Side-chain swaps in a nanobody against a putative Terrabacteria enzyme

The target was a putative enzyme from the Terrabacteria group, annotated as altering gene expression, and the sequence may be just one domain of it. The site was a mostly helical surface mixing charged and hydrophobic residues.

Target sequence: MYNVPQAIGPYSPYRKAGTLLFTSGQLPIDPETNELEDTFTDQCKRSLMNIQSILEKENLKMEDVIKTTVLLKDLSDFDEVNRLFEDFFEEPYPARTAFEVSKLPKNAMIEIEAIAFLK

Starting nanobody (VHH): QVQLVESGGGMVQPGGSLRLSCAASGFSFSLYPMSWVRRAPGKGPEWVSSISAIGNIKLYADSVKGRFTISRDNAKNTLYLQMNSLKPEDTALYYCAKIKYLYSGEILDWGQGTQVTVSS

This is the structural model for those sequences.
Amino acid sequence: MYNVPQAIGPYSPYRKAGTLLFTSGQLPIDPETNELEDTFTDQCKRSLMNIQSILEKENLKMEDVIKTTVLLKDLSDFDEVNRLFEDFFEEPYPARTAFEVSKLPKNAMIEIEAIAFLK
Amino acid sequence: QVQLVESGGGMVQPGGSLRLSCAASGFSFSLYPMSWVRRAPGKGPEWVSSISAIGNIKLYADSVKGRFTISRDNAKNTLYLQMNSLKPEDTALYYCAKIKYLYSGEILDWGQGTQVTVSS
Repeated sequence: MYNVPQAIGPYSPYRKAGTLLFTSGQLPIDPETNELEDTFTDQCKRSLMNIQSILEKENLKMEDVIKTTVLLKDLSDFDEVNRLFEDFFEEPYPARTAFEVSKLPKNAMIEIEAIAFLK
Repeated sequence: QVQLVESGGGMVQPGGSLRLSCAASGFSFSLYPMSWVRRAPGKGPEWVSSISAIGNIKLYADSVKGRFTISRDNAKNTLYLQMNSLKPEDTALYYCAKIKYLYSGEILDWGQGTQVTVSS
């Protein structure tokens, strides 16, 4: 499945350099409707799904992700991020940076970017 | 309205195979982990298998490991259970379940079930 949200500015959905693939930050937008998911839980799931869809374009899997950066509107949602990461990743988990921001595009509650290892 | 409709049950001899399907509608199927749960005569519900939203993680009860395979097709909003090497002990009503988290097993919605009967 290669369906990802359309870019809303001058950036690529992902770029490759050497043995690494870098995604753009993935907003929790449903690529079919171009709308944000309603709840934080569904937004986090959607951002992770959009990352997975990017990886599939290069025949990569979530296990190939070595680093994520998680931008949160409200850091109180961090426990839910942890629960959902257990649902989407297996050990060894990707390295992770997470922090609170004052605002995200489209008033999203979360945005996730990933770095993956090319096989 | 969430709907989960199971199909593919029936009668089969020991050692036989069946493939169950569950058609999902009324929710964003691809965002949710899913489970198969069964209820044998005179027994309570027994968890059989779960699959992550994207299908990369699959979990099985010890009693079915190696014989059953869970899968999903998010483009068709369909959950599957391939059951091989069936035993009389597998006789049960099999339910498709929408779950909240892969590992917690909290069930949000159930289907009506499809009957699987394994007998000589």

Numbering is sequential along each chain and follows no antibody scheme. Initially, the binder's CDR1 lay against target D42, K45 and R46, CDR2 against M49, Q52, M62, F88 and E90, and CDR3 against E80, R83, L84 and D87. All structures and binding outcomes here were computed, not measured. Each variant carried swaps in the binder and was compared with its parent, the best design up to that point.

The first variant was S30I in CDR1, where the serine only grazed target M49. It ranked better and became the parent. Isoleucine packed against M49, probably giving that methionine a more suitable hydrophobic neighbor than a small hydroxyl group.

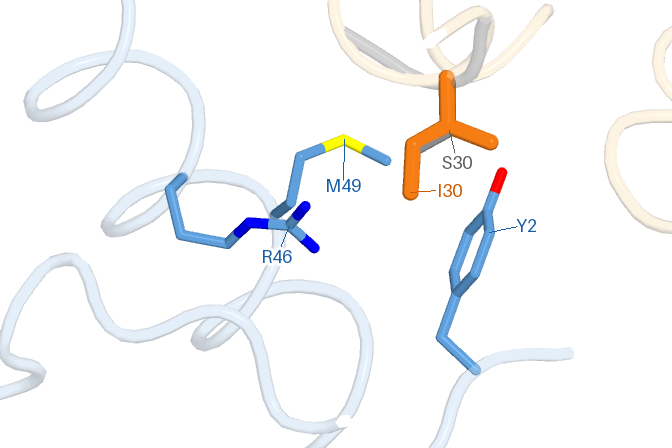
S30I near target Y2, R46 and M49, with the old side chain gray, the new one orange and target residues blue. Throughout, dashed lines are the polar contacts of just the one model drawn; the text counts only contacts that most of the models share.

Next, L31P was paired with N56D. In CDR1, L31 lay against target E37, D42, K45 and R46 and made a backbone hydrogen bond to K45; in CDR2, N56 hydrogen-bonded to the backbone of target F88. Predicted affinity fell sharply, and no reliable pose emerged. Proline lacks a backbone NH and aspartate lacks asparagine's side-chain donor, so either swap could have been responsible.

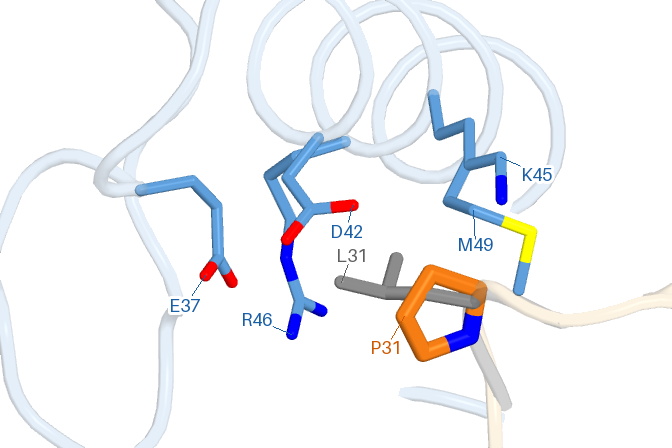
L31P laid onto the parent's pose, with target E37, D42, K45, R46 and M49.

N56G alone removed the amide that bonded to the target's F88 backbone. This was predicted to be strongly deleterious, and the binder could not be placed with confidence. Losing that bond was a likely cause, although glycine may also have loosened the loop.

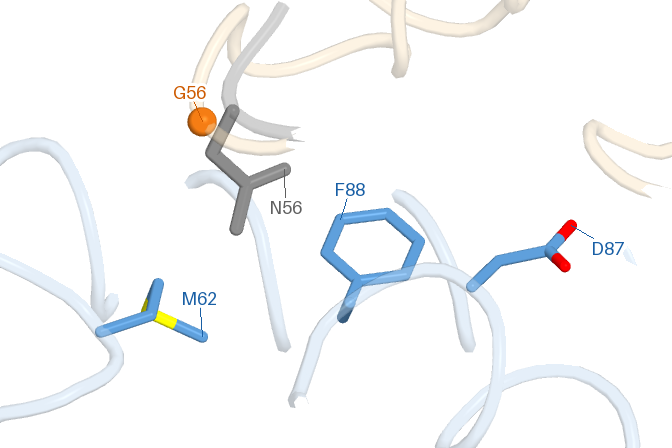
N56G beside target M62, D87 and F88.

S52L in CDR2 came with K100Y in CDR3. Both original residues brushed target D87, and the lysine also brushed target K45. The variant ranked far worse. With no trustworthy pose, crowding by the larger side chains was only a guess, and neither swap could be singled out.

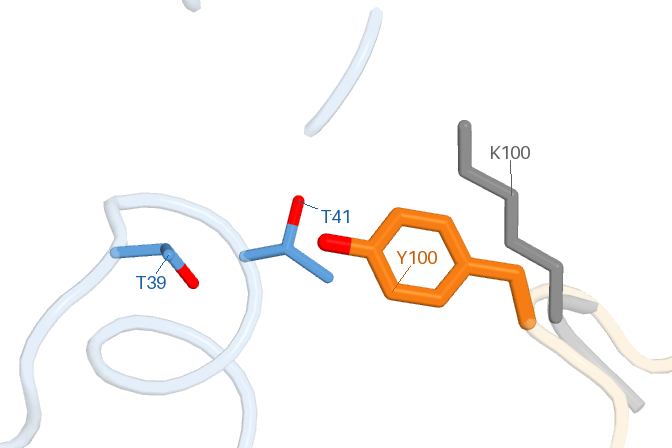
K100Y with target T39 and T41.

L31Y put an aromatic ring where leucine nestled among target E37, D42, K45 and R46. Computed binding went down steeply, leaving no convincing pose. The ring was perhaps too bulky for the space between those side chains.

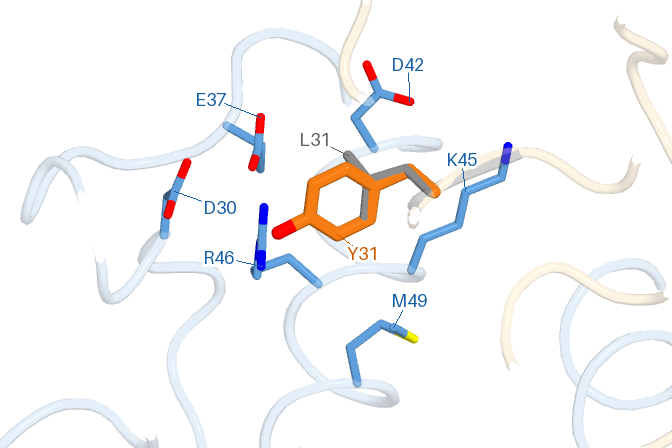
L31Y overlaid on the parent's pose, with target D30, E37, D42, K45, R46 and M49.

The same L31Y swap was then combined with Y101F in CDR3, where tyrosine hydrogen-bonded to target E80 and rested against E80, R83 and L84. The pair ranked far worse than the parent, again without a reliable pose. Since L31Y had done that alone, the result said little about removing the Y101 hydroxyl.

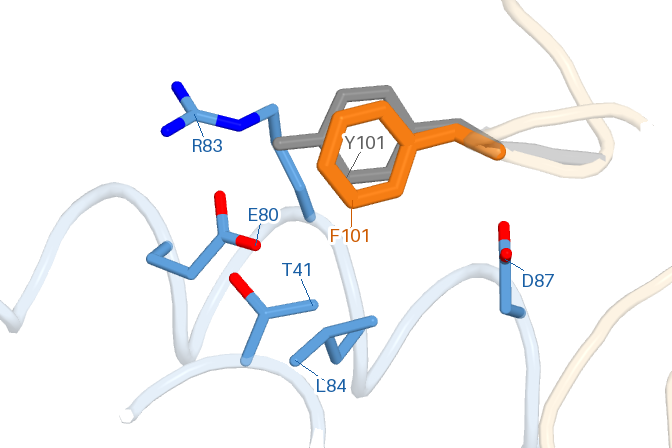
Y101F overlaid on the parent's pose, with target T41, E80, R83, L84 and D87.

Another variant joined the reversion I30S to L102I in CDR3. I30 packed against target M49, while L102 touched target D87 and made a backbone hydrogen bond to it. Together they were predicted to impair binding. I102 kept both interactions, and binder Y32 gained a hydrogen bond to target D42, but S30 hardly reached M49. That lost packing seemed the likelier cause, given the earlier S30I result.

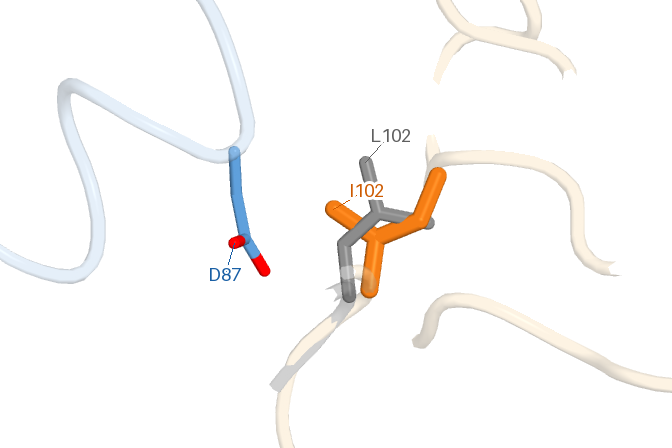
L102I next to target D87.

A53P changed a CDR2 alanine that made only glancing contact with target F88. Predicted affinity rose, and the swap was carried forward alongside S30I. The proline ring packed against F88, plausibly adding nonpolar contact while also steadying the loop.

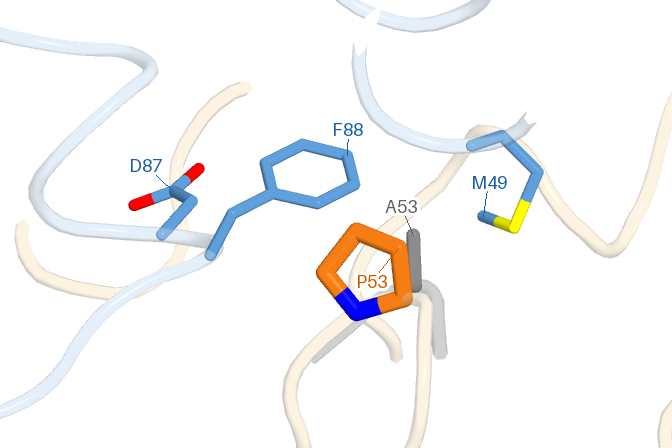
A53P with target M49, D87 and F88.

In this parent, binder L31 touched target K45 and R46 and retained its backbone hydrogen bond to K45. L31I was predicted to be neutral, so leucine stayed. Isoleucine contacted target D42, K45, R46 and M49 without that bond, while binder Y32 gained a hydrogen bond to D42 and binder K100 a backbone one to K45. The gains and losses may have balanced.

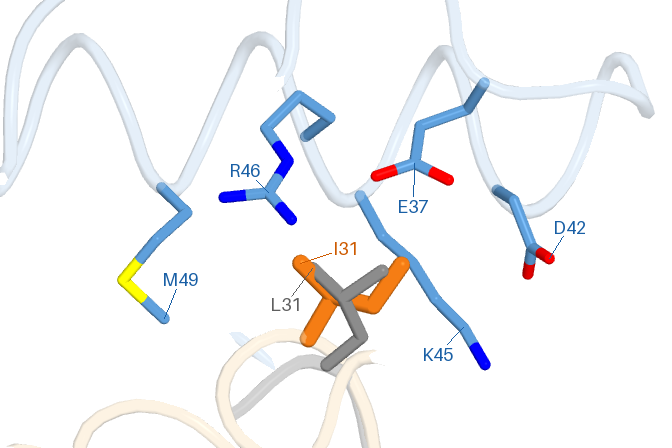
L31I among target E37, D42, K45, R46 and M49.

L31Q placed a polar amide at the same leucine's contact with target K45 and R46. It ranked far worse. Glutamine kept the backbone bond but packed against target M49 instead; binder I54 lost its M49 contact, and binder I57 picked up target F89. The position apparently needed hydrophobic packing on the carbon stems of lysine and arginine, which the backbone bond could not replace.

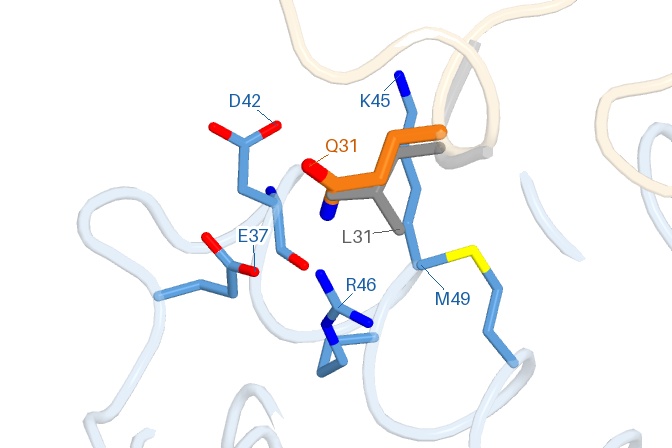
L31Q among target E37, D42, K45, R46 and M49.

Y101H shrank the ring that spanned target E80, R83 and L84 and hydrogen-bonded to E80. Computed binding went down. Histidine retained only the R83 contact, probably because it was too short to cover the patch, and a new contact between binder I57 and target F89 did not make up for it.

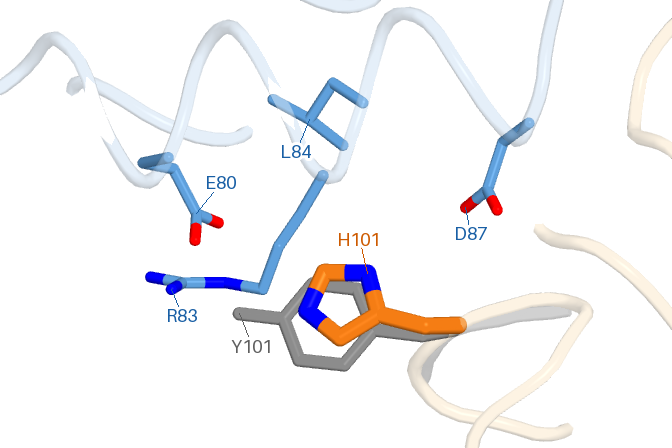
Y101H with target E80, R83, L84 and D87.

Y101W offered a larger ring to the same target residues, E80, R83 and L84. Predicted affinity fell a long way. Tryptophan still packed against them but made no hydrogen bond to E80, suggesting that tyrosine's shape and hydroxyl placement mattered. The contacts did not explain why the penalty exceeded histidine's.

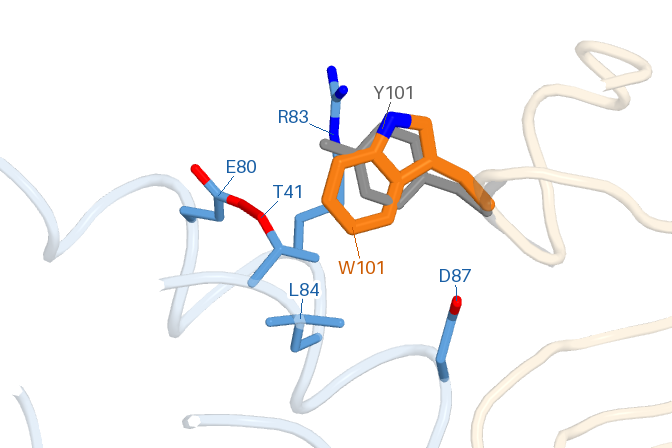
Y101W with target T41, E80, R83, L84 and D87.

S52R and Y103R introduced arginines where S52 skimmed target D87 and CDR3's Y103 leaned on target E86. The combination was predicted to impair binding severely and gave no dependable pose. Nearby acids were evidently not enough to favor the pair. Crowding at position 52 or lost aromatic packing at 103 might have been to blame.

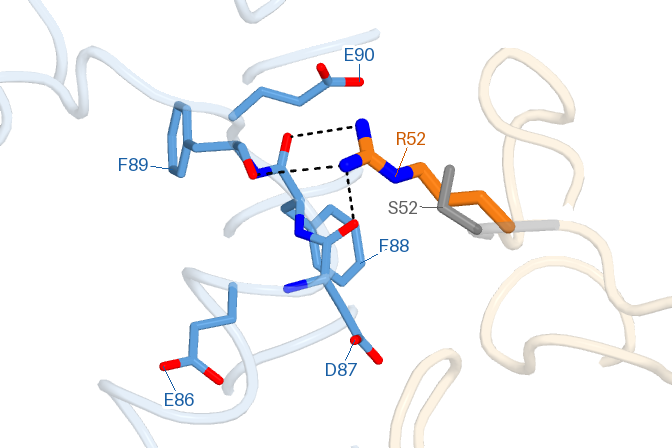
S52R near target E86, D87, F88, F89 and E90.

I30V trimmed a carbon from the side chain resting on target M49. The ranking was essentially unchanged, and the parent kept isoleucine. Valine still packed against M49, so a smaller branched hydrophobe seemed sufficient.

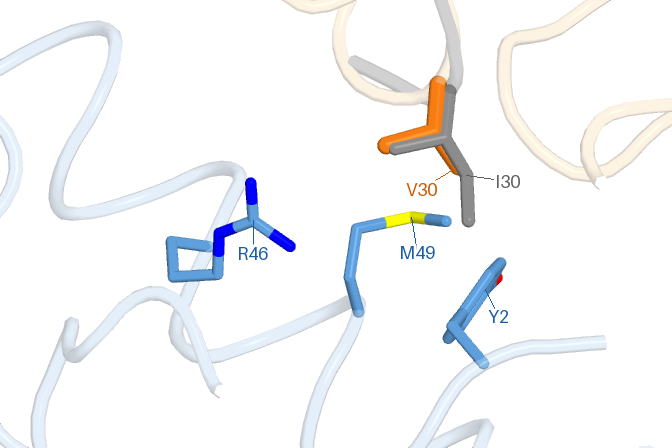
I30V near target Y2, R46 and M49.

P33N in CDR1 was tried with I54V in CDR2. The proline scarcely touched target D87, whereas the isoleucine sat against target M49, Q52, M62 and F88. The pair was predicted to be beneficial, and both swaps entered the parent. N33 packed against D87 and hydrogen-bonded to it, while V54 kept isoleucine's partners. Binder L31 also regained target E37, and binder Y32 bonded to target D42. An amide donating to a carboxylate was an attractive explanation, but neither swap was tested alone.

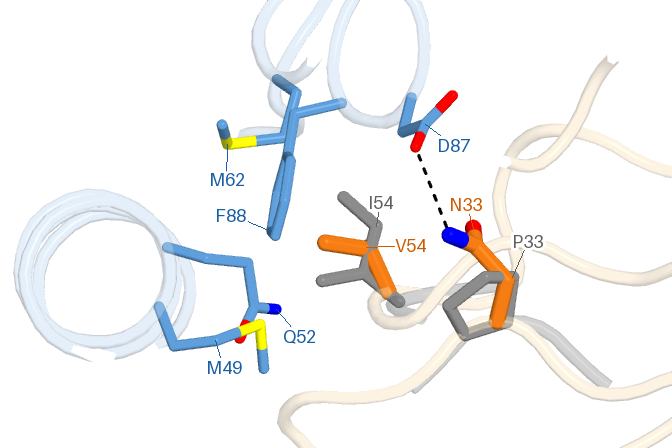
I54V and P33N with target M49, Q52, M62, D87 and F88.

Y32H replaced the CDR1 tyrosine that now hydrogen-bonded to target D42. Computed binding held about level, and the swap was not kept. Histidine only brushed target D42 and K45, and binder Y101 lost contact with target L84. The Y32 bond therefore seemed to contribute little.

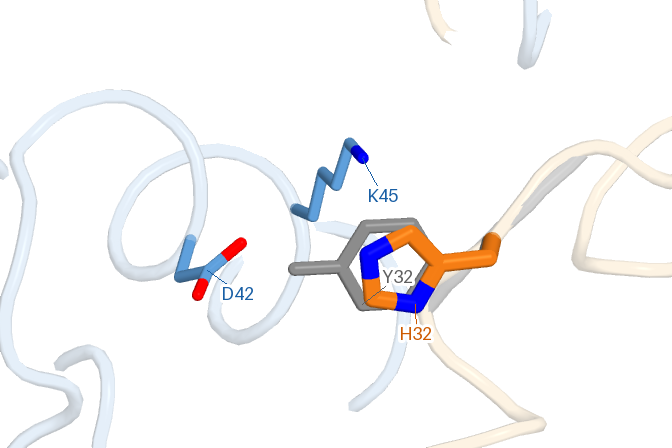
Y32H beside target D42 and K45.

P53L exchanged the proline on target F88 for a longer, more flexible hydrophobe. This variant ranked far worse. Leucine reached target K45, M49 and F88, but binder I30 lost M49, and binder L31 lost target E37 and D42. The extra bulk probably made its contacts at the expense of CDR1.

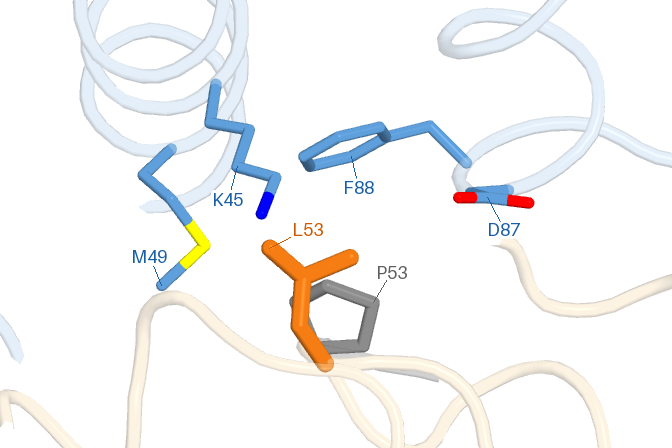
P53L with target K45, M49, D87 and F88.

L31M put an unbranched chain where leucine met target E37, D42, K45 and R46. It was predicted to be deleterious. Methionine kept the backbone bond and the packing, except on E37, while binder Y32 lost its bond to D42 and binder V54 lost target M49. Taken with the other swaps here, this suggested that a compact, branched shape mattered as well as hydrophobicity.

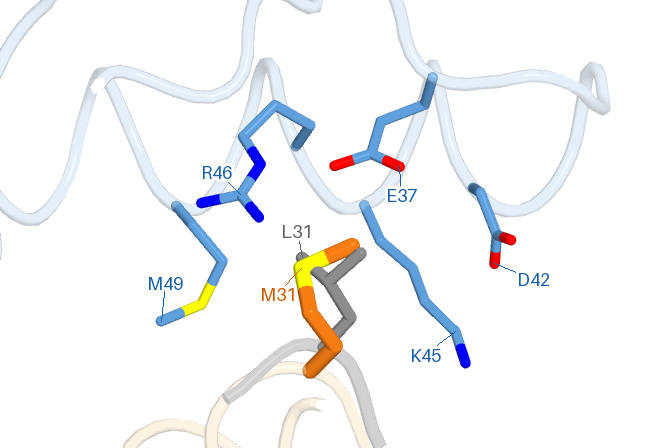
L31M among target E37, D42, K45, R46 and M49.

I57M altered a CDR2 isoleucine lying against target D87 and E90. Predicted affinity fell. Methionine kept both partners and added target F88 and F89, so the contacts did not account for the drop. The cost of ordering a more flexible side chain was one possibility.

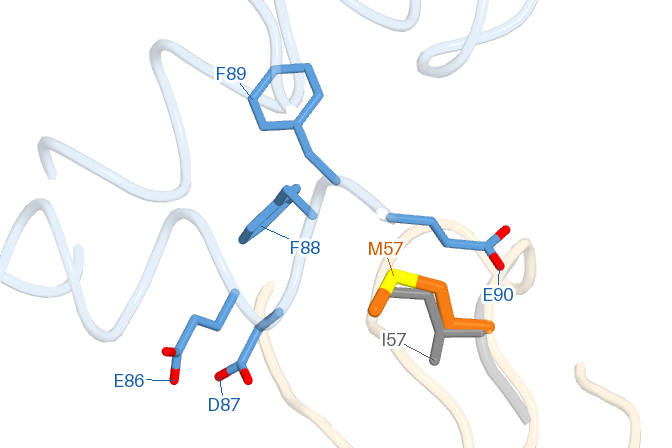
I57M near target E86, D87, F88, F89 and E90.

The best design overall carried S30I, P33N, A53P and I54V. It ranked far better than the start, and its interface was predicted with confidence.

Final sequence: QVQLVESGGGMVQPGGSLRLSCAASGFSFILYNMSWVRRAPGKGPEWVSSISPVGNIKLYADSVKGRFTISRDNAKNTLYLQMNSLKPEDTALYYCAKIKYLYSGEILDWGQGTQVTVSS

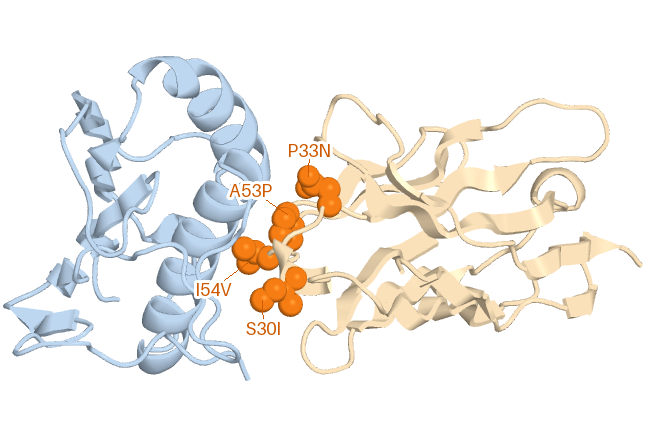
The final complex, with the target pale blue, the binder pale orange and side chains that differ from the start as orange spheres.

For this target, the predictions favored compact hydrophobic side chains around its M49 and F88: isoleucine or valine at binder position 30, proline at 53, and valine or isoleucine at 54. Position 31 did best with leucine or isoleucine against the stems of target D42, K45 and R46, and position 57 preferred isoleucine to methionine. The favored polar contacts came from binder N56 to the target's F88 backbone and from binder Y101 to target E80, with Y101 also bonding to R83 in the final model. Binder N33 and the L102 backbone bond engaged target D87, and binder Y103 covered target E86, although their separate contributions were not established.

The predictions argued against aromatic, polar or unbranched replacements at binder position 31, leucine at 53, glycine at 56, and histidine or tryptophan at 101. Larger residues at 52 were also suspect, though seen only in paired swaps. Overall, a close fit that preserved neighboring contacts appeared to count for more than touching extra target residues.